A tyrosine on a helix rich in aromatic residues marked the site on this target, the association domain of a Chlamydomonas protein annotated as related to calcium/calmodulin-dependent protein kinase II.

Target sequence: MIFSKNFTRNLSYQRSYQRRLQRISVLSRRDIVMANTEADIIAITQRLLNSISIGDYDTYKTLCAPDLTCFEPESAGHQVEGLDFHKYYFDHIDYSAAALARSQGQPLNLNTIVAPKVRILGSDAAVISYVRLTQKGGPNPVTAKAEETRIWEKRSGSWVLVHFHKSVS

Starting minibinder, 82 residues: NEELRQEIRQALLVAIDDARDEAFQIFMAGIAIIMSAQREAGGSDLGELLEELKEKVVETYEEIKEALLELAETVDETFASQ

Modelled complex:
């Protein structure tokens, strides 16, 4: 009598425990996938900004869709289409204080992503928005602030930038 | 007034950096305008127009830089005479 009752209760407890572990595992895996995707978007955005900081057009081009569109202060209210505009930016960056700092072996611009928000839109799209702080290199550093929204699309298993909007305030 | 002299000189050096940044922004804005116009009108040779834009923007920047450097020298001379 005593053994039969305790034995049955132990089996029921083991089944309930296994179901709880399975539920916890599913939620933990989904949370890890979402957190990994959000971290990937922040990391690739930082990698894009770093390519601008050091004048690395080859990396920048790799991270962008060939049909990239944007609005930014440099385009003076005109929507930019394709990569040719951005190539002109990289080719002529030597007009800026960042190019002078680079020639002197100083850190160029430092771009910092502040308060990023990532919004995952299904499996193949993400929106990131943040405040961008740009610290110029050289003996007289200036901190500039911009707001940026970037839209990333996964194409053939890789994230590429398809649109962005940069504003200054 | 050595602190004041240094503050004024620093402001003039910052103004030169700001002028360089503005020249670059003007050049990029010019590119954006030309590319927008070409999309509407159909293509033409962009390279010579963009090179002329660059030359004019650089010339203007160099004139501003020279004026600000001359002002910095005048500031130094003014404080040395006191």
């Amino acid at each position: 009598m005593i053994f039969s009752k305790n034995f049955t209760r132990n089996l029921s407890y083991q089944r309930s425990y296994q179901r709880r572990l399975q539920r916890i595992s599913v939620l933990s895996r989904r949370d890890i996938v979402m957190a990994n995707t959000e971290a990937d978007i922040i990391a690739i955005t930082q990698r894009l900004l770093n390519s601008i900081s050091i004048g690395d057009y080859d990396t920048y081009k790799t991270l962008c869709a060939p049909d990239l569109t944007c609005f930014e202060p440099e385009s003076a209210g005109h929507q930019v289409e394709g990569l040719d505009f951005h190539k002109y930016y990289f080719d002529h960056i030597d007009y800026s204080a960042a190019a002078l700092a680079r020639s002197q072996g100083q850190p160029l611009n430092l771009n910092t992503i502040v308060a990023p928000k990532v919004r995952i839109l299904g499996s193949d799209a993400a929106v990131i928005s943040y405040v961008r702080l740009t610290q110029k290199g050289g003996p007289n550093p200036v901190t500039a602030k911009a707001e940026e929204t970037r839209i990333w699309e996964k194409r053939s298993g890789s994230w590429v930038l398809v649109h962005f909007h940069k504003s200054v305030s | 007034n050595e602190e004041l002299r240094q503050e004024i000189r620093q402001a003039l050096l910052v103004a030169i950096d700001d002028a360089r940044d503005e020249a670059f922004q003007i050049f990029m804005a010019g590119i954006a305008i030309i590319m927008s116009a070409q999309r509407e009108a159909g293509g033409s040779d962009l390279g010579e127009l963009l090179e002329e834009l660059k030359e004019k923007v650089v010339e203007t920047y160099e004139e501003i830089k020279e004026a600000l450097l001359e002002l910095a020298e005048t500031v130094d001379e003014t404080f040395a005479s006191q």

That tyrosine, Tyr88, formed a patch with the target's Phe85, Tyr89 and His92. The binder laid its first helix across it, with the second helix alongside. All structures and binding changes here were computed predictions, not measurements.

## Step 1: Gln25Met

With Gln25Met, binding was expected to increase over the starting design. The glutamine, on the first helix, had no steady partner, whereas methionine lay against target Pro73 and Glu74, and the binder's Met28 also reached Glu74. A flexible, nonpolar chain probably covered this edge of the site better. The variant became the current lead.

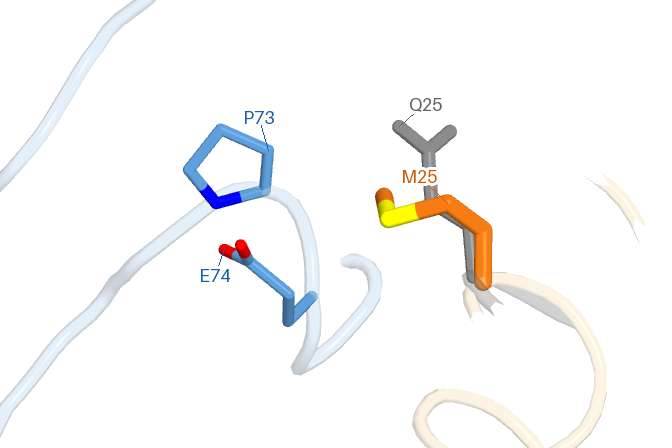
Gln25Met beside target Pro73 and Glu74, with the old side chain gray, the new one orange and target residues blue. In every panel, a dashed line is a polar contact in that particular model; the discussion ignores those that don't recur across predictions.

## Step 2: Leu13Glu, Arg20Lys, Met28Lys

Adding Leu13Glu, Arg20Lys and Met28Lys made predicted binding far weaker than the current lead's, with no reliable placement of the binder. Leu13 had rested on target Pro139, Arg20 had grazed target Asp94, and Met28 had sat among target Glu74, Phe85, Tyr88 and Tyr89. Burying a charge among those rings was a plausible cause, though not an isolated one.

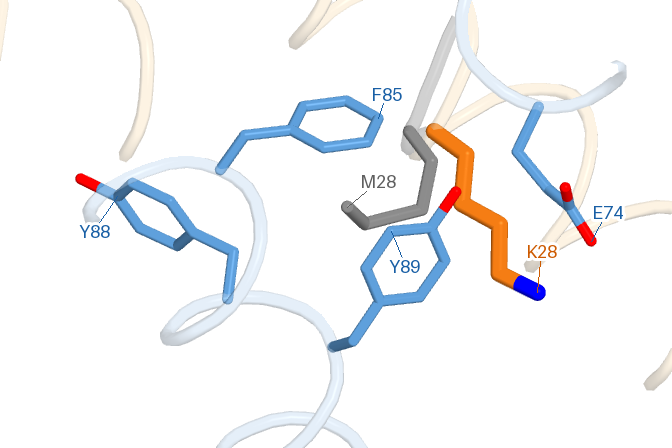
Met28Lys with target Glu74, Phe85, Tyr88 and Tyr89.

## Step 3: Leu13Val, Ala32Arg, Arg39Lys

Following Leu13Val, Ala32Arg and Arg39Lys, the binder was predicted to bind far less tightly, and its position became uncertain. Ala32 had fitted against target Ser75 and Phe85, where arginine probably lacked room. Shorter side chains might also have cost Leu13's contact with target Pro139 and Arg39's salt bridge to target Glu81.

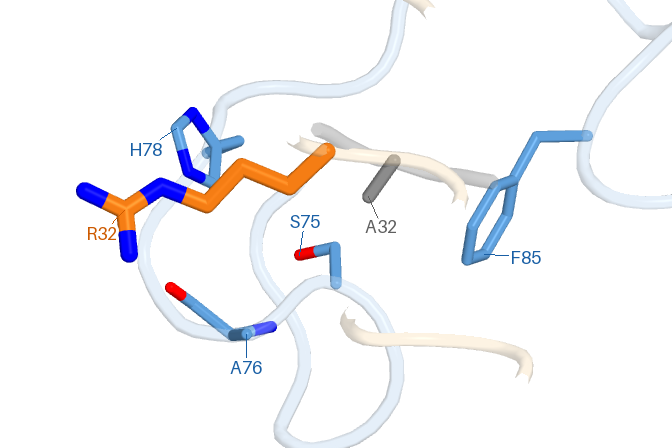
Ala32Arg laid onto the earlier pose, near target Ser75, His78 and Phe85.

## Step 4: Phe24Tyr, Met28Ile, Ala32His

When Phe24Tyr, Met28Ile and Ala32His entered the current lead, modelled binding declined steeply, leaving no trustworthy complex. Phe24 had nestled against target Tyr89, His92 and Ile93, with Met28 and Ala32 following along the same helical face. An added hydroxyl, a branch or a bulky ring could each have spoiled that fit.

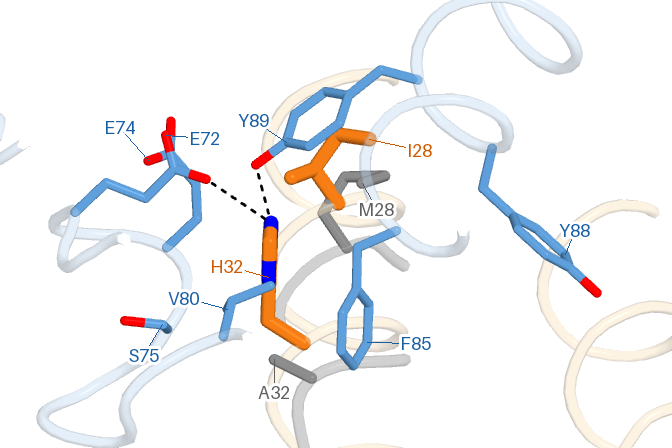
Ala32His and Met28Ile with target Glu74, Ser75, Phe85, Tyr88 and Tyr89.

## Step 5: Met28Val

For Met28Val alone, the computed verdict was a severely impaired binder. Methionine had spanned target Glu74, Phe85, Tyr88 and Tyr89, while valine gave no convincing arrangement. The pocket seemed to need a long, unbranched, nonpolar chain, consistent with the earlier lysine and isoleucine variants.

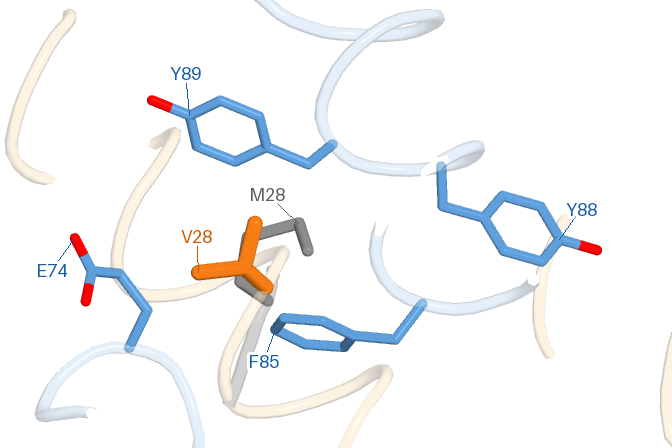
Met28Val with target Glu74, Phe85, Tyr88 and Tyr89.

## Step 6: Met25Phe, Met35Arg, Glu52Ala

Under Met25Phe, Met35Arg and Glu52Ala, predicted affinity fell sharply, and the binder could not be placed with confidence. Glu52, on the second helix, had no steady partner, so suspicion fell on the methionines. A rigid ring at 25 might have fitted poorly against target Pro73 and Glu74. Arginine at 35 would have put a charge against target Phe85 and Tyr88, albeit with target Asp84 nearby.

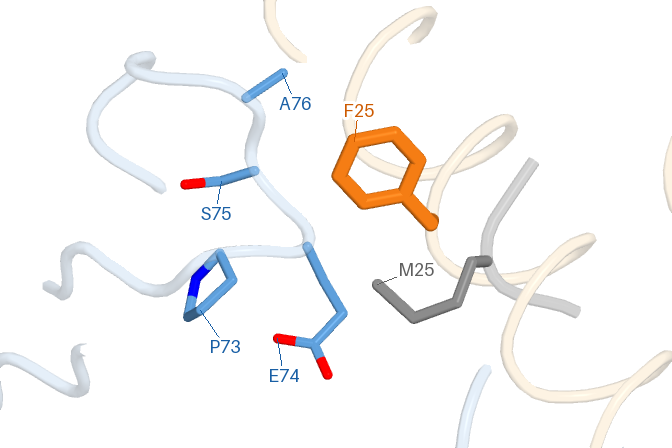
Met25Phe with target Pro73, Glu74, Ser75 and Ala76.

## Step 7: Ile33Ala

With Ile33Ala, binding was expected to stay about level with the current lead. Alanine still met target His78, suggesting that isoleucine's extra carbons added little. The substitution was not adopted at this step.

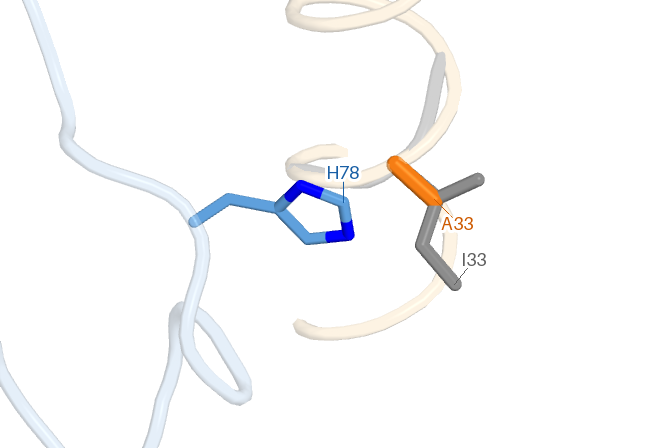
Ile33Ala beside target His78.

## Step 8: Phe27Gly, Ile31Val, Ser36Gln

Adding Phe27Gly, Ile31Val and Ser36Gln made predicted binding weaker. Glycine gave up the ring's contact with target His92, valine stayed against target Phe85 and Tyr88, and glutamine only brushed target His78, where serine had packed. Losing an aromatic contact, and gaining a helix-weakening glycine, offered a likely but unseparated explanation.

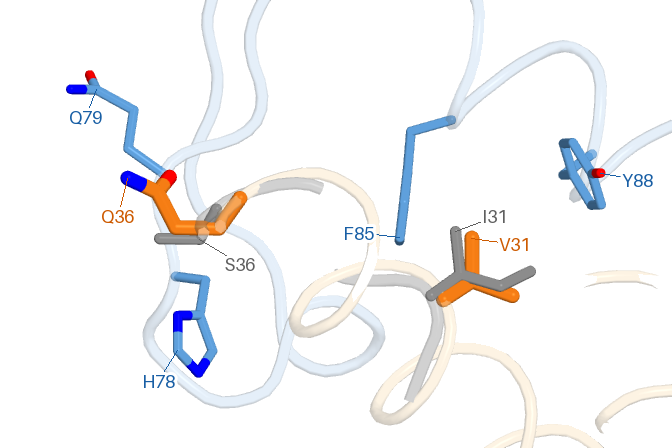
Ile31Val and Ser36Gln with target His78, Gln79, Phe85 and Tyr88.

## Step 9: Glu63Lys

Following Glu63Lys, the binder was predicted to hold about as tightly as the current lead, which was retained. Neither side chain at this second-helix position engaged the target. Elsewhere, Leu13 slipped off target Pro139 at no evident cost.

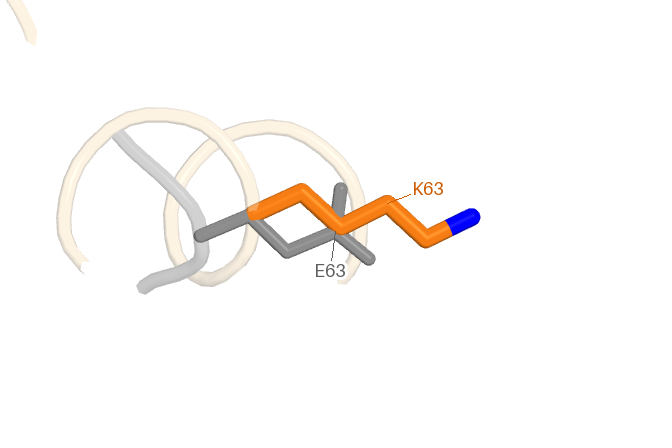
Glu63Lys, with no target residue close enough to draw.

## Step 10: Val14Lys

When Val14Lys was introduced, modelled binding held roughly steady, and the current lead stood. Valine's contacts with target Pro139 and Asn140 disappeared, as did Gln10's hydrogen bond to that proline's backbone, Leu13's packing against it, and Asp21's salt bridge to target Lys136. This loop apparently contributed little.

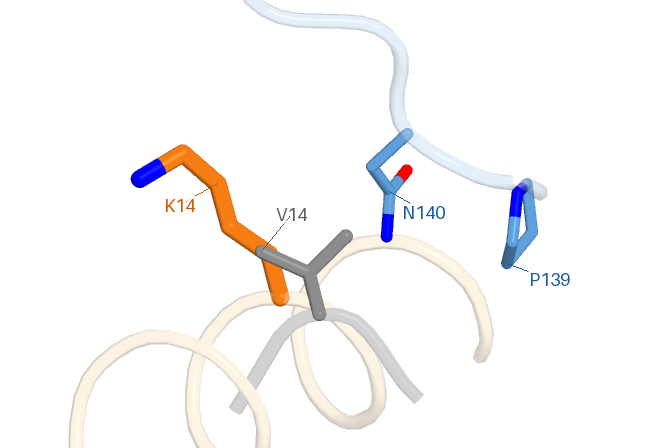
Val14Lys beside target Pro139 and Asn140.

## Step 11: Leu13Ile, Ala32Glu, Ile33His

For Leu13Ile, Ala32Glu and Ile33His, the prediction was a badly impaired binder with no dependable pose. Glutamate probably forced bulk and charge into alanine's niche by target Ser75 and Phe85. The changes facing target Pro139 and His78 could also have contributed.

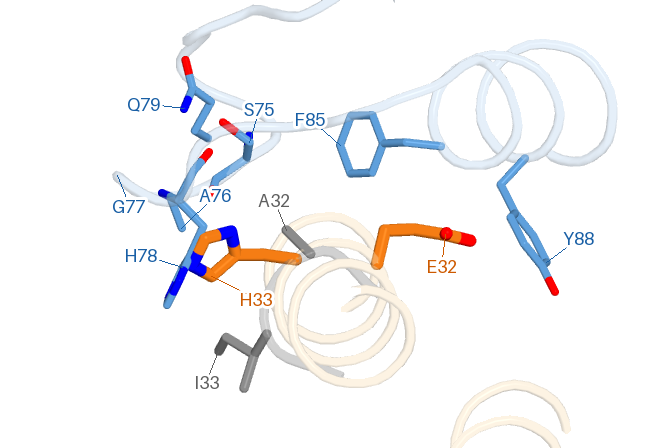
Ala32Glu and Ile33His laid onto the earlier pose, near target Ser75, His78 and Phe85.

## Step 12: Phe24Tyr, Ala32Ser, Leu50Ile

Under Phe24Tyr, Ala32Ser and Leu50Ile, computed affinity dropped a long way, and no clear binding mode remained. The first two added hydroxyls to side chains facing the target's aromatic patch, while the third reshaped a second-helix contact with target Tyr88. Burying hydroxyls without partners is costly and might explain such damage from modest changes.

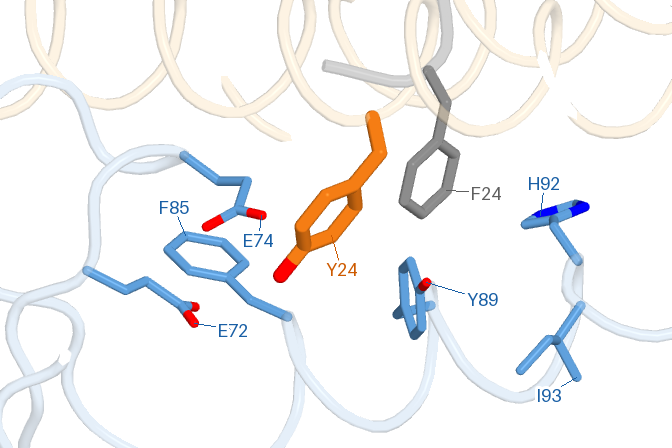
Phe24Tyr with target Tyr89, His92 and Ile93.

## Step 13: Gln10Leu, Val14Ile, Arg20His

With Gln10Leu, Val14Ile and Arg20His, binding was expected to decrease. Leucine traded a hydrogen bond to the backbone of target Pro139 for packing, while isoleucine left that proline and only skimmed target Asn140. Yet histidine settled against target Asp94, and Ser36 gained a hydrogen bond to target His78. These mixed changes did not clearly explain the loss.

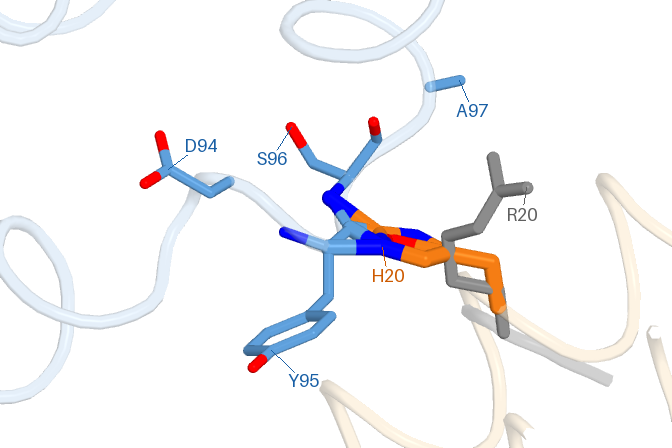
Arg20His with target Asp94, Tyr95, Ser96 and Ala97.

## Step 14: Asp21Glu

Adding Asp21Glu made little difference to predicted binding, and it was not kept. The longer acid preserved the salt bridge to target Lys136, presumably because lysine is flexible enough to adjust. Ser36 lost its packing against target His78 without apparent penalty.

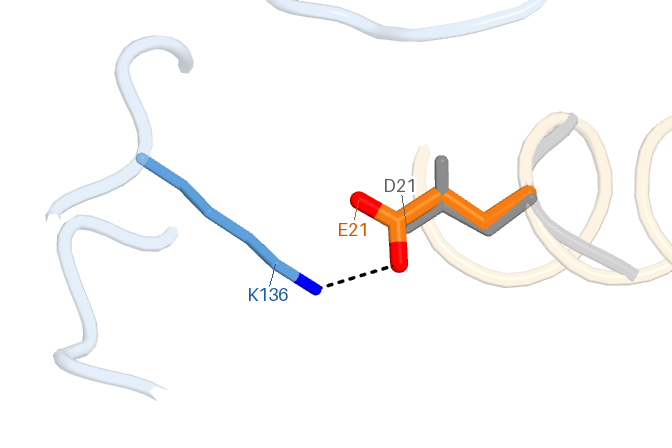
Asp21Glu beside target Lys136.

## Step 15: Ala32Arg

Following Ala32Arg alone, the binder was predicted to bind far less tightly and lost any credible placement. Replacing the methyl group tucked against target Ser75 and Phe85 with arginine was therefore sufficient. The helix probably approached too closely here for anything larger, in keeping with every other substitution at 32.

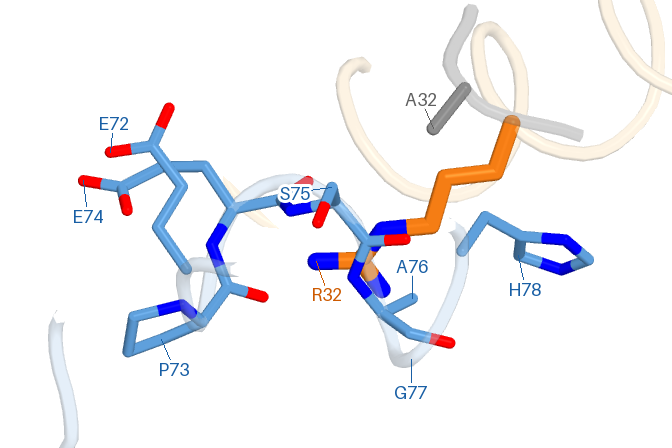
Ala32Arg laid onto the earlier pose, near target Glu74, Ser75, Ala76 and His78.

## Step 16: Arg39Met

When Arg39Met was introduced, modelled binding declined drastically, and the complex became uncertain. Arginine had hydrogen-bonded to the backbone of target Gln79 and had both leaned on and paired with target Glu81. Methionine offered length without charge or hydrogen-bond donors, so this polar anchor was probably important.

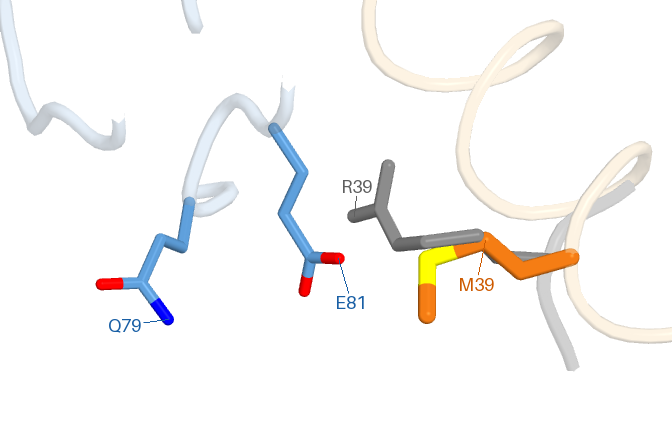
Arg39Met laid onto the earlier pose, beside target Gln79 and Glu81.

## Step 17: Gln10Phe, Arg20Tyr, Phe24Val

For Gln10Phe, Arg20Tyr and Phe24Val, the computed result was a much poorer binder with no settled position. Gln10 and Arg20 had lain at the margin, by target Pro139 and Asp94. Valine probably could not fill Phe24's space among target Tyr89, His92 and Ile93, although it was never tested alone.

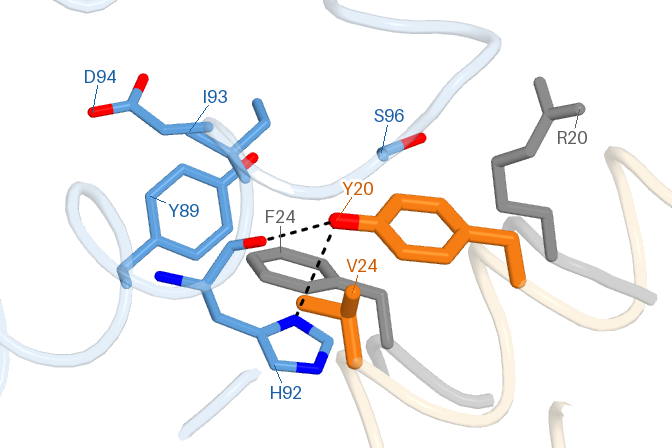
Arg20Tyr and Phe24Val with target Tyr89, His92, Ile93 and Asp94.

## Step 18: Ile33Ala, Glu62Lys, Leu69Gln

Under Ile33Ala, Glu62Lys and Leu69Gln, predicted affinity rose greatly, making this the current lead. Ala33 kept its contact with target His78. On the second helix, Lys62 and Gln69 just grazed target His92 and Ser96 respectively, where their predecessors had no steady partners.

The larger change involved their neighbours. Val58 now met target Tyr88, Tyr61 lay against target His92, and Lys65 hydrogen-bonded to that histidine's backbone, while Lys54 released it. Since Ile33Ala alone had been neutral, the other substitutions may have helped reseat the second helix, but neither could be credited individually.

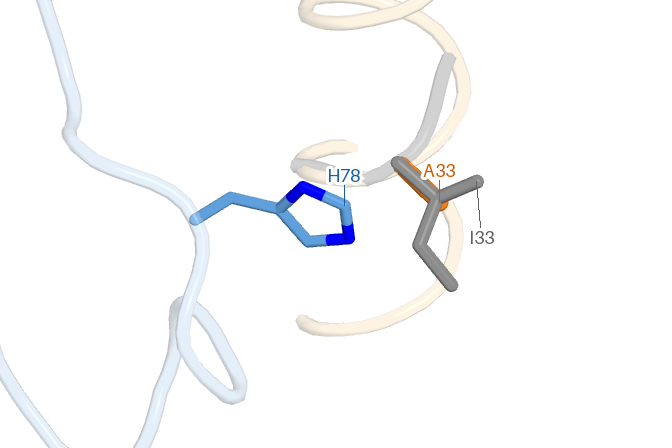
Ile33Ala with target His78.

## What the predictions favored

The best design carried Gln25Met, Ile33Ala, Glu62Lys and Leu69Gln, and was predicted to bind far better than the start.

Final sequence: NEELRQEIRQALLVAIDDARDEAFMIFMAGIAAIMSAQREAGGSDLGELLEELKEKVVETYKEIKEALQELAETVDETFASQ

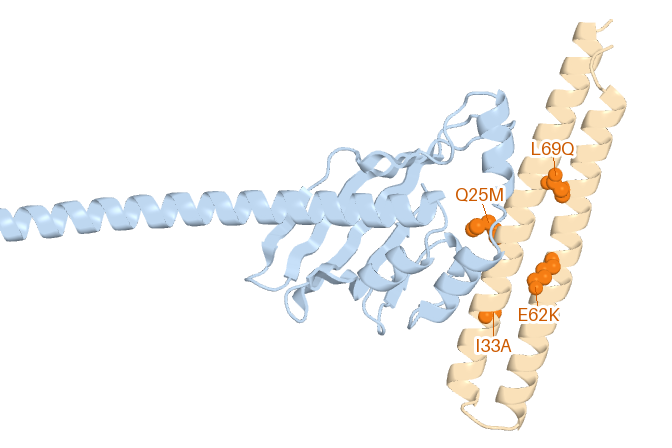
The whole final complex, with the target pale blue, the binder pale orange and side chains that differ from the start as orange spheres.

The predictions favored a nonpolar helical face over the target's aromatic patch, with a long, flexible methionine at binder position 28, a tiny alanine at 32, and methionine at 25 covering target Pro73 and Glu74. Arginine at 39 anchored that face to target Gln79 and Glu81. Combined substitutions also supported, less directly, keeping Phe24, Phe27 and Met35, and seating the second helix against target Tyr88 and His92.

Binder positions 14, 21, 33 and 63 each tolerated the single substitution tried there. The changes to avoid were shortening Met28, enlarging Ala32, removing Arg39's charged head and, probably, putting charges or hydroxyls into the nonpolar face.